Mutating a minibinder against a cyanobacterial putative restriction endonuclease domain

The starting design is an 87-residue minibinder that lays its first helix and its C-terminal strand against a putative restriction endonuclease domain-containing protein from Cyanobacteriota. All the structures and binding effects described here are computed, and none has been measured.

Target sequence: MIIEILSPKTAATDRGLKKQLYQDVFRTPDYFWFDPNSLEFKGFHLVDGEYEELPPNQQGWLWSKQLGLYLGIYESKLRFFSAEGQLIPIPQEVAEQEQQQRVQAEQQLTEMESLLSQYRERFGELPE

Starting design: SDYENYYEQAILMIKQLLTPRVEGVKGLPPMSKEDLENSESLEEIEDAIYNPDLNEDKTFTLMGVDFSVSNGVLTADFGKGVKLIMR

Predicted structure:
């Protein structure tokens, strides 16, 4: 499969000629293009020597059979989504999620310690 | 320039295809622990993509991805017939 990211120069070129080349000469099974400036997104699957346009799902996502993932536009970028519909995070997003989980766990622990301290003041020492 | 969104999108696609925690990514070779330990950082991948020497044909491998520059076209080959093309 090929995913082509269109530059401003390439976006001005006839996309039909490129599609025909991938269809007739290279016989590429799956071909996707995305224009990051216009947000035009298309995908094609080769059926009996001719490209058929991939139908979007309800979210506007295209299925990649080869990857087992959806491709779709999220926050003006082309992203991958799992078969279950979950955004595939990049490493920075994974690190941010882990940091947020750590901060939340620390806050919950602090709140629990505060509640236990208030309980001890009112009712005396707690059993372990 | 008008090319900033283009480079940002290409880097984003590479980062998503490199994430070793993505279970169920079919059609890509698994990334080994050795590839992760011996690979350059993600920052080095970004630098290689943003600053390619487009005047010279070359190839290089970063984090198990084969990059090639030829006639001003950058290709990233992830294996198993999965390619990202920038031109």
């Amino acid at each position: 499969m090929i995913i082509e990211i269109l530059s401003p120069k390439t976006a001005a070129t006839d996309r039909g000629l490129k599609k025909q080349l991938y269809q007739d000469v290279f016989r590429t099974p799956d071909y996707f293009w995305f224009d990051p400036n216009s947000l035009e997104f298309k995908g094609f699957h080769l059926v009996d020597g001719e490209y058929e346009e991939l139908p979007p799902n309800q979210q506007g996502w295209l299925w990649s059979k080869q990857l087992g993932l959806y491709l779709g536009i999220y926050e003006s970028k082309l992203r991958f989504f799992s078969a279950e519909g979950q955004l595939i995070p990049i490493p920075q997003e994974v690190a941010e999620q882990e940091q947020q989980q750590r901060v939340q766990a620390e806050q919950q622990l602090t709140e629990m310690e505060s509640l236990l301290s208030q309980y001890r003041e009112r009712f005396g020492e707690l059993p372990e | 320039s008008d090319y900033e969104n283009y480079y940002e999108q290409a880097i984003l696609m590479i980062k998503q295809l490199l994430t070793p925690r993505v279970e169920g990514v079919k059609g890509l070779p698994p990334m080994s622990k050795e590839d992760l330990e011996n690979s350059e950082s993600l920052e080095e991948i970004e630098d290689a993509i943003y600053n390619p020497d487009l005047n010279e044909d070359k190839t290089f491998t970063l984090m198990g991805v084969d990059f090639s520059v030829s006639n001003g076209v950058l290709t990233a080959d992830f294996g198993k017939g999965v390619k990202l093309i920038m031109r």

Helix 1 of the binder begins beside target P8 and N37, then crosses a largely hydrophobic surface that includes target I5, F34, L78 and F80. Along the way, binder E8 forms a salt bridge with target K77, and binder Q9 and Q16 hydrogen-bond to the target backbone. The loop after the helix lies near target L67 and L69. Strand 4 of the binder pairs with the target's N-terminal strand through the backbone of K83 and I85, and binder R87 ends the chain with a salt bridge to target E4. Each step mutates the binder and is compared with the working design, meaning the best one so far.

Step 1. L28→H, in the loop after helix 1, is predicted to be neutral. The leucine rests against target L67, whereas the more polar histidine finds no lasting partner. That small hydrophobic contact seems dispensable, although new contacts from binder I85 and M86 may offset its loss. The working design keeps L28.

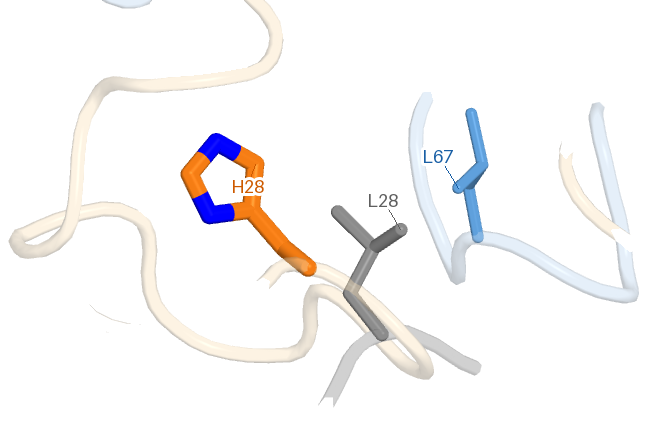
L28→H beside target L67, with the old side chain in gray, the new one in orange and target residues in blue. Each close-up shows one of several predicted models, with close polar atoms joined by dashes; the text goes by what most predictions agree on, which may be fewer bonds.

Step 2. With V22→M, at the end of helix 1, predicted binding is essentially unchanged. Valine touches target I88, and the longer, more flexible methionine does not settle against the target at all. The valine contact probably contributes little, and the mutation is not kept.

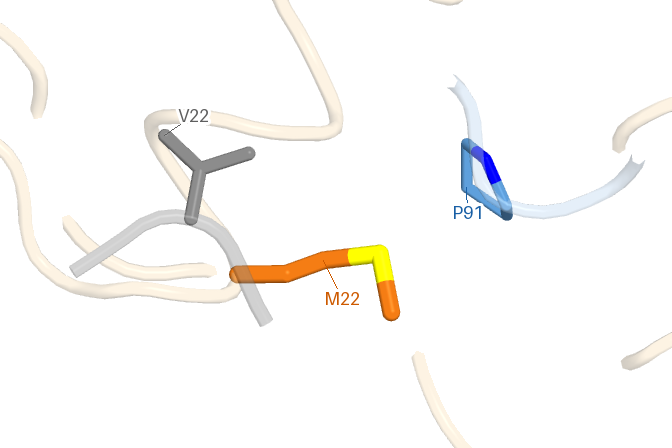
V22→M near target P91, with the old binder superposed on the new pose.

Step 3. R21→K, one residue earlier in the helix, is predicted to be tolerated. The positive charge remains, but lysine gives up the contact that arginine makes with target V94. This suggests that the position is peripheral to the interface. With no clear gain, R21 stays.

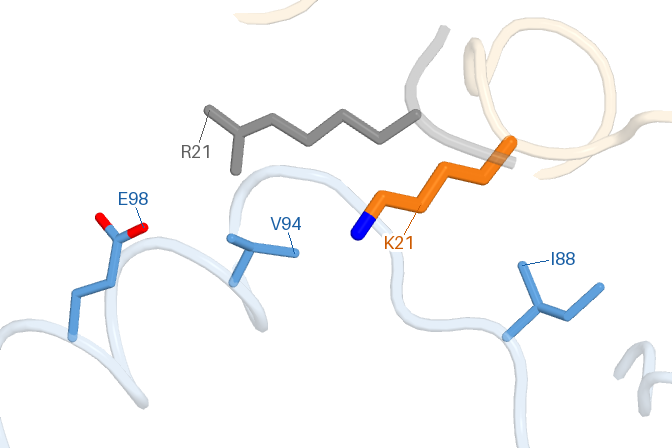
R21→K with target I88, V94 and E98.

Step 4. I85→L, in strand 4, leaves predicted binding about where it was. Leucine preserves the contact with target I2 and the backbone hydrogen bonds to target I3 and I5, and it also touches target E4. Strand pairing is a main-chain interaction, which may be why either aliphatic isomer serves. Isoleucine is retained.

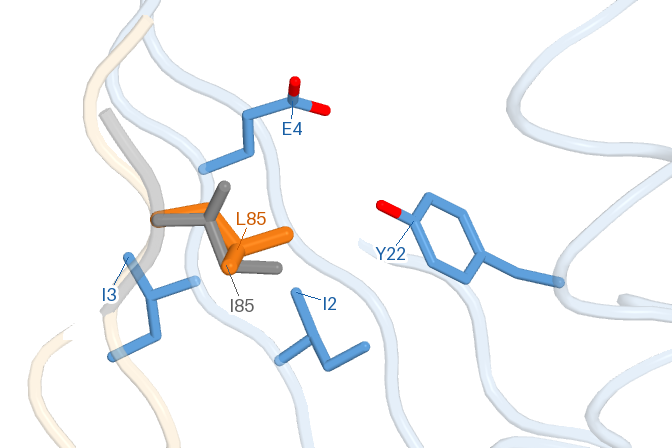
I85→L with target I2, I3, E4 and Y22.

Step 5. D47→E, in helix 3, is predicted to be neutral. Neither acid has a persistent contact with the target, so an extra methylene has little to act on. The working design is still the starting sequence.

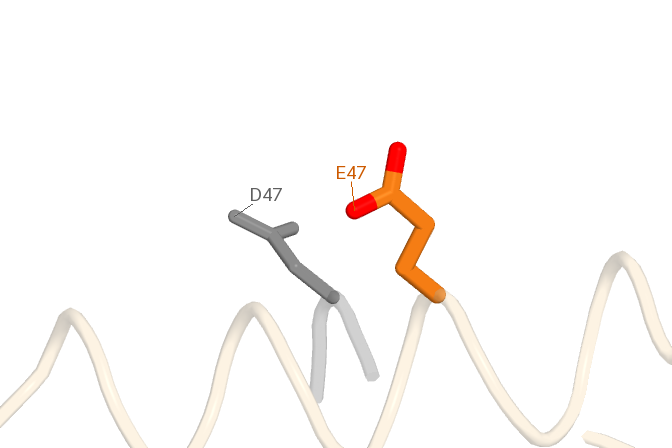
D47→E, with no target residue close enough to be drawn.

Step 6. K83→P, in strand 4, is predicted to weaken binding. The lysine backbone hydrogen-bonds to target M1 and I3, and proline keeps only the link to M1. The pose shifts: binder G81 loses its bond to target M1, binder K80 loses its bond to target Q66, and binder I85 now bonds to M1, as though the strand had slipped. Proline has no amide hydrogen to donate and fits poorly within a paired strand, which is the likely cause. The mutation is discarded.

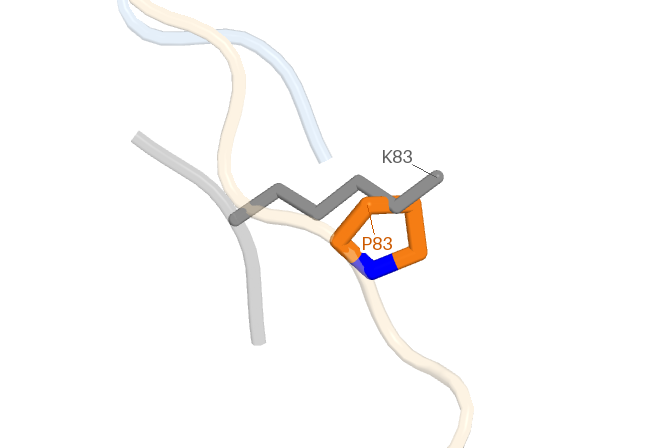
K83→P, with the old binder superposed on the new pose and no target residue near enough to show.

Step 7. For V25→M, in the loop after helix 1, predicted binding is more or less unchanged. Valine lies against target L69, while methionine meets target L67 instead. One leucine partner replaces another, apparently an even trade, and V25 remains.

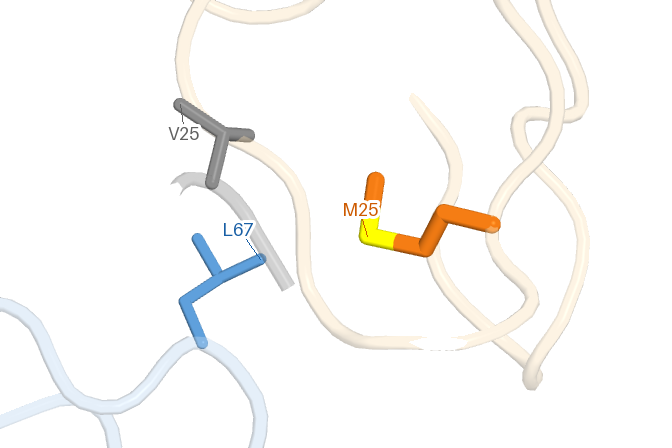
V25→M beside target L67, with the old binder superposed on the new pose.

Step 8. V82→W, at the start of strand 4, is predicted to be deleterious. Tryptophan keeps the valine's contacts with target M1 and L67 and adds target Q66. Further contacts appear elsewhere, including binder M13 with target I5 and a salt bridge from binder K33 to target E98, so the contacts alone do not explain the decline. The indole may be too bulky to sit comfortably next to the paired strands. The working design keeps valine.

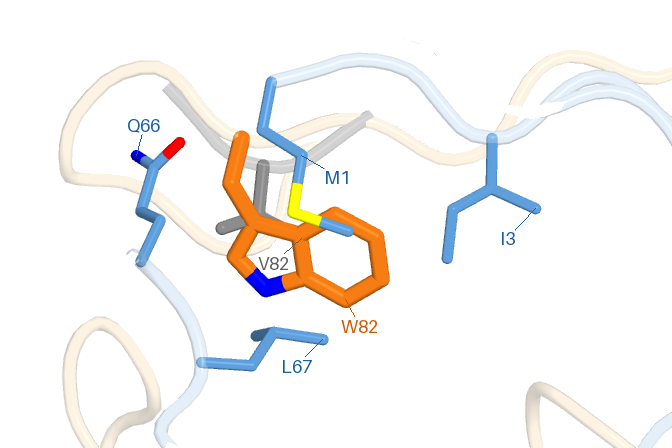
V82→W among target M1, I3, Q66 and L67.

Step 9. Y3→D, near the start of helix 1, is predicted to be tolerated. The tyrosine ring lies against target S7 and P8, whereas the short aspartate only grazes P8. Several contacts come and go elsewhere, with no clear net effect. The ring does not appear to be needed, but removing it brings no benefit, so Y3 stays.

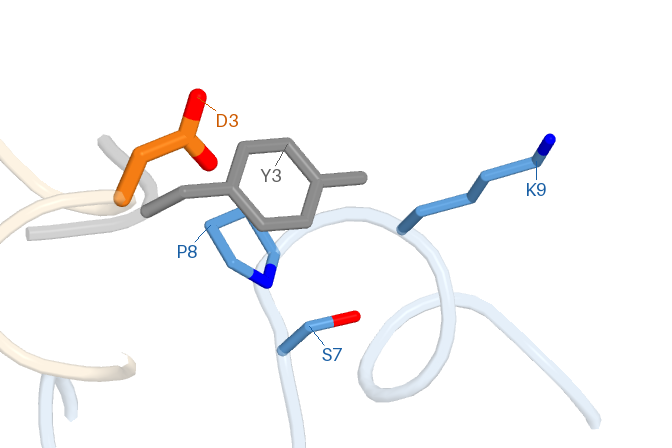
Y3→D with target S7, P8 and K9.

Step 10. D2→L, at the tip of helix 1, is predicted to strengthen binding. Like the aspartate, leucine touches target P8 and hydrogen-bonds through its backbone to target N37, but it also lies against N37. A nonpolar side chain plausibly suits the neighboring proline ring better than a carboxylate, which is costly to strip of water. Elsewhere, binder R87 loses a backbone bond to target T10, and the binder M13 and K33 contacts from step 8 return. Since those two also accompanied a poorer result, they are unlikely to be the main reason for the gain. D2→L enters the working design.

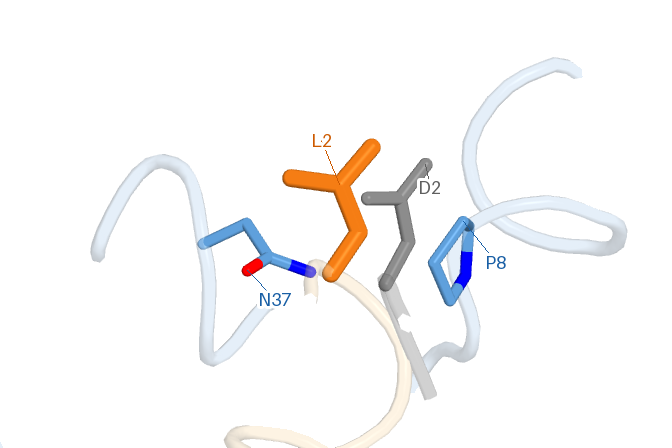
D2→L with target P8 and N37.

Step 11. P20→L, late in helix 1, is predicted to be beneficial. In the working design, the proline reaches only target I88. Leucine spans target L69, F80 and I88, and filling this hydrophobic patch is a likely source of the improvement. Replacing proline also restores a backbone amide, which may steady the helix. The surroundings adjust: binder V25 meets target L67, binder G27 hydrogen-bonds to target Q66 and binder I85 touches target Y22, while binder M13 leaves target I3 and I5 and binder T19 loses a bond to target P89. The working design now carries D2→L/P20→L.

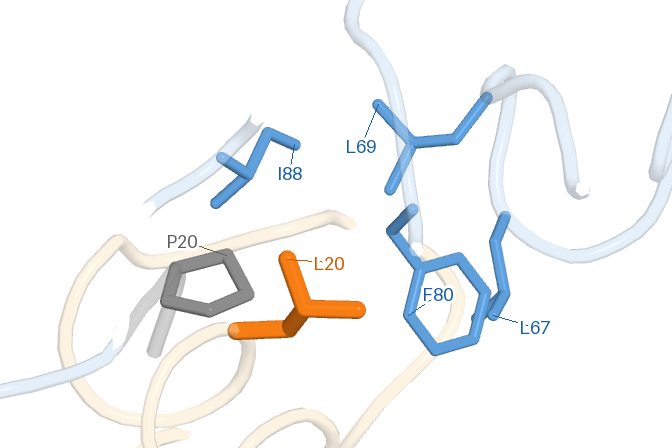
P20→L among target L67, L69, F80 and I88.

Step 12. M13→L, in the middle of helix 1, is predicted to be neutral against this new working design. Both side chains sit on target L78 and F80, and leucine also reaches target I5. Small gains at binder K15 and T19 come with losses at binder L2, Q16 and V25. Either hydrophobic residue seems to fit this surface, and methionine is kept.

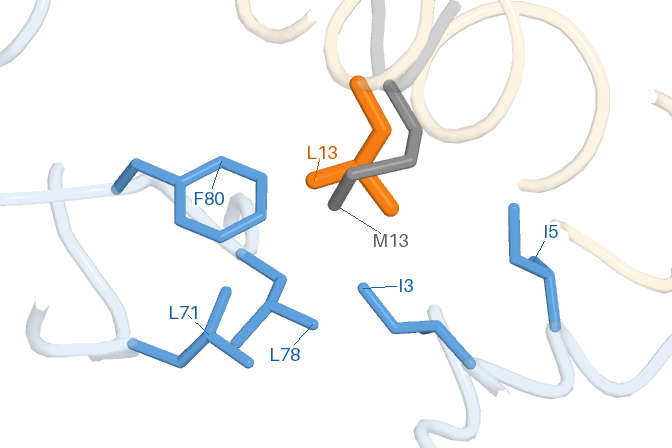
M13→L among target I3, I5, L71, L78 and F80.

Step 13. Predicted binding is about the same after K80→N, in the loop leading into strand 4. Both residues hydrogen-bond to target Q66 through their backbone, so the length and charge of the side chain probably matter little. K80 stays.

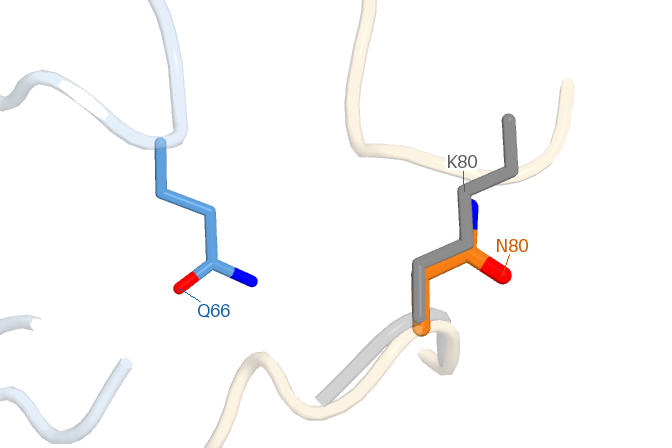
K80→N beside target Q66.

Step 14. Y3→Q, again near the start of helix 1, is predicted to be tolerated. By now the tyrosine touches only target P8, and glutamine merely brushes that residue. As with aspartate in step 9, losing the ring has no clear cost, which points to a permissive position. The mutation is not carried forward.

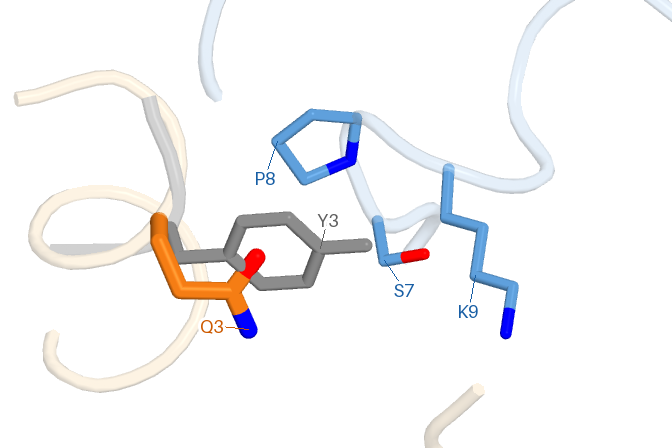
Y3→Q with target S7, P8 and K9.

Step 15. Y6→F, in helix 1, makes no appreciable difference to predicted binding. Phenylalanine covers target I5, L6 and S7 just as tyrosine does. The ring evidently supplies these contacts without help from the hydroxyl. The working design retains Y6.

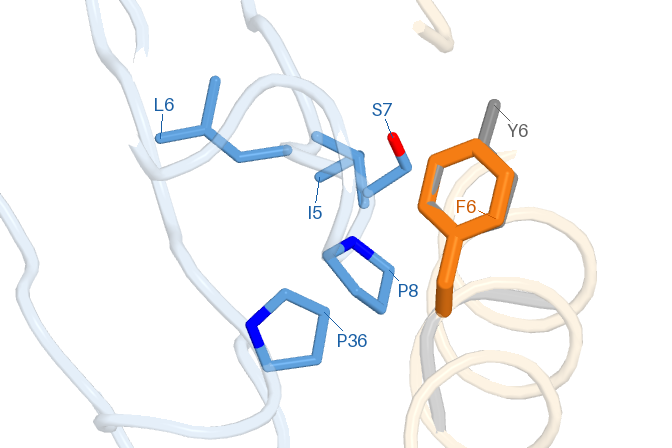
Y6→F with target I5, L6, S7, P8 and P36.

Step 16. Q9→D, one turn further along helix 1, is predicted to be neutral. Glutamine contacts target I5, F34, P36, K77 and L78 and hydrogen-bonds to the L78 backbone. The shorter aspartate keeps a hydrogen bond there and loses the nonpolar contacts with I5 and L78, but it forms a salt bridge with K77. The charge pairing may compensate for the reduced packing. Q9 is retained.

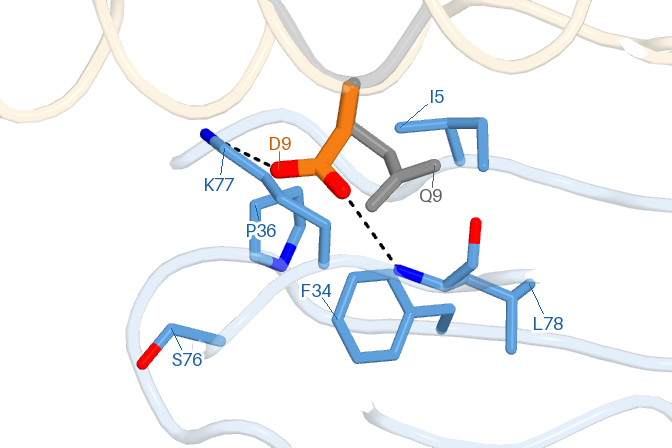
Q9→D among target I5, F34, P36, K77 and L78.

The best design overall is the one reached in step 11, carrying D2→L/P20→L. It scores far above the starting design, and its interface is predicted with confidence.

Final design: SLYENYYEQAILMIKQLLTLRVEGVKGLPPMSKEDLENSESLEEIEDAIYNPDLNEDKTFTLMGVDFSVSNGVLTADFGKGVKLIMR

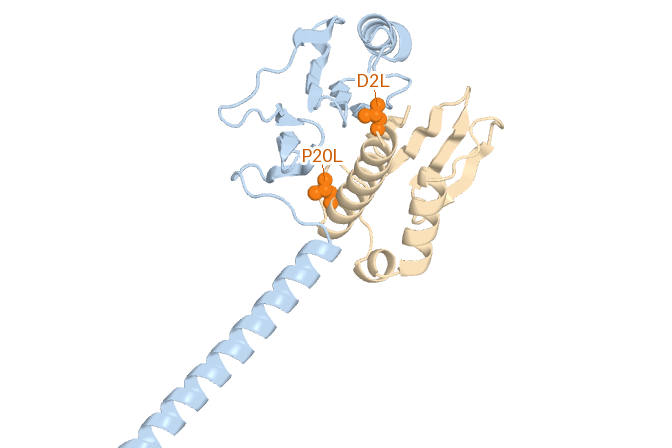
The final complex, with the target in pale blue, the binder in pale orange and the side chains of D2→L/P20→L as orange spheres.

For this target, the predictions favor a helix with nonpolar contacts at both ends, alongside an intact strand pairing. Leucine is preferred to aspartate at binder position 2, beside target P8 and N37, and to proline at position 20, against target L69, F80 and I88. Between them, the modelled interface accepts either tyrosine or phenylalanine at binder position 6, methionine or leucine at 13, and glutamine or aspartate at 9, where both hydrogen-bond to the target L78 backbone. Binder E8, L12, Q16, L17, L84 and R87 also keep their places in the interface, though no step tests them.

On the strand, the predictions favor a residue at binder position 83 that can make both backbone bonds to target M1 and I3, a compact side chain such as valine at 82, and isoleucine or leucine at 85. The substitutions tried at binder positions 3, 21, 22, 25, 28, 47 and 80 make little predicted difference. The choices to avoid, on these predictions, are proline within the binding helix or the pairing strand, and tryptophan at position 82.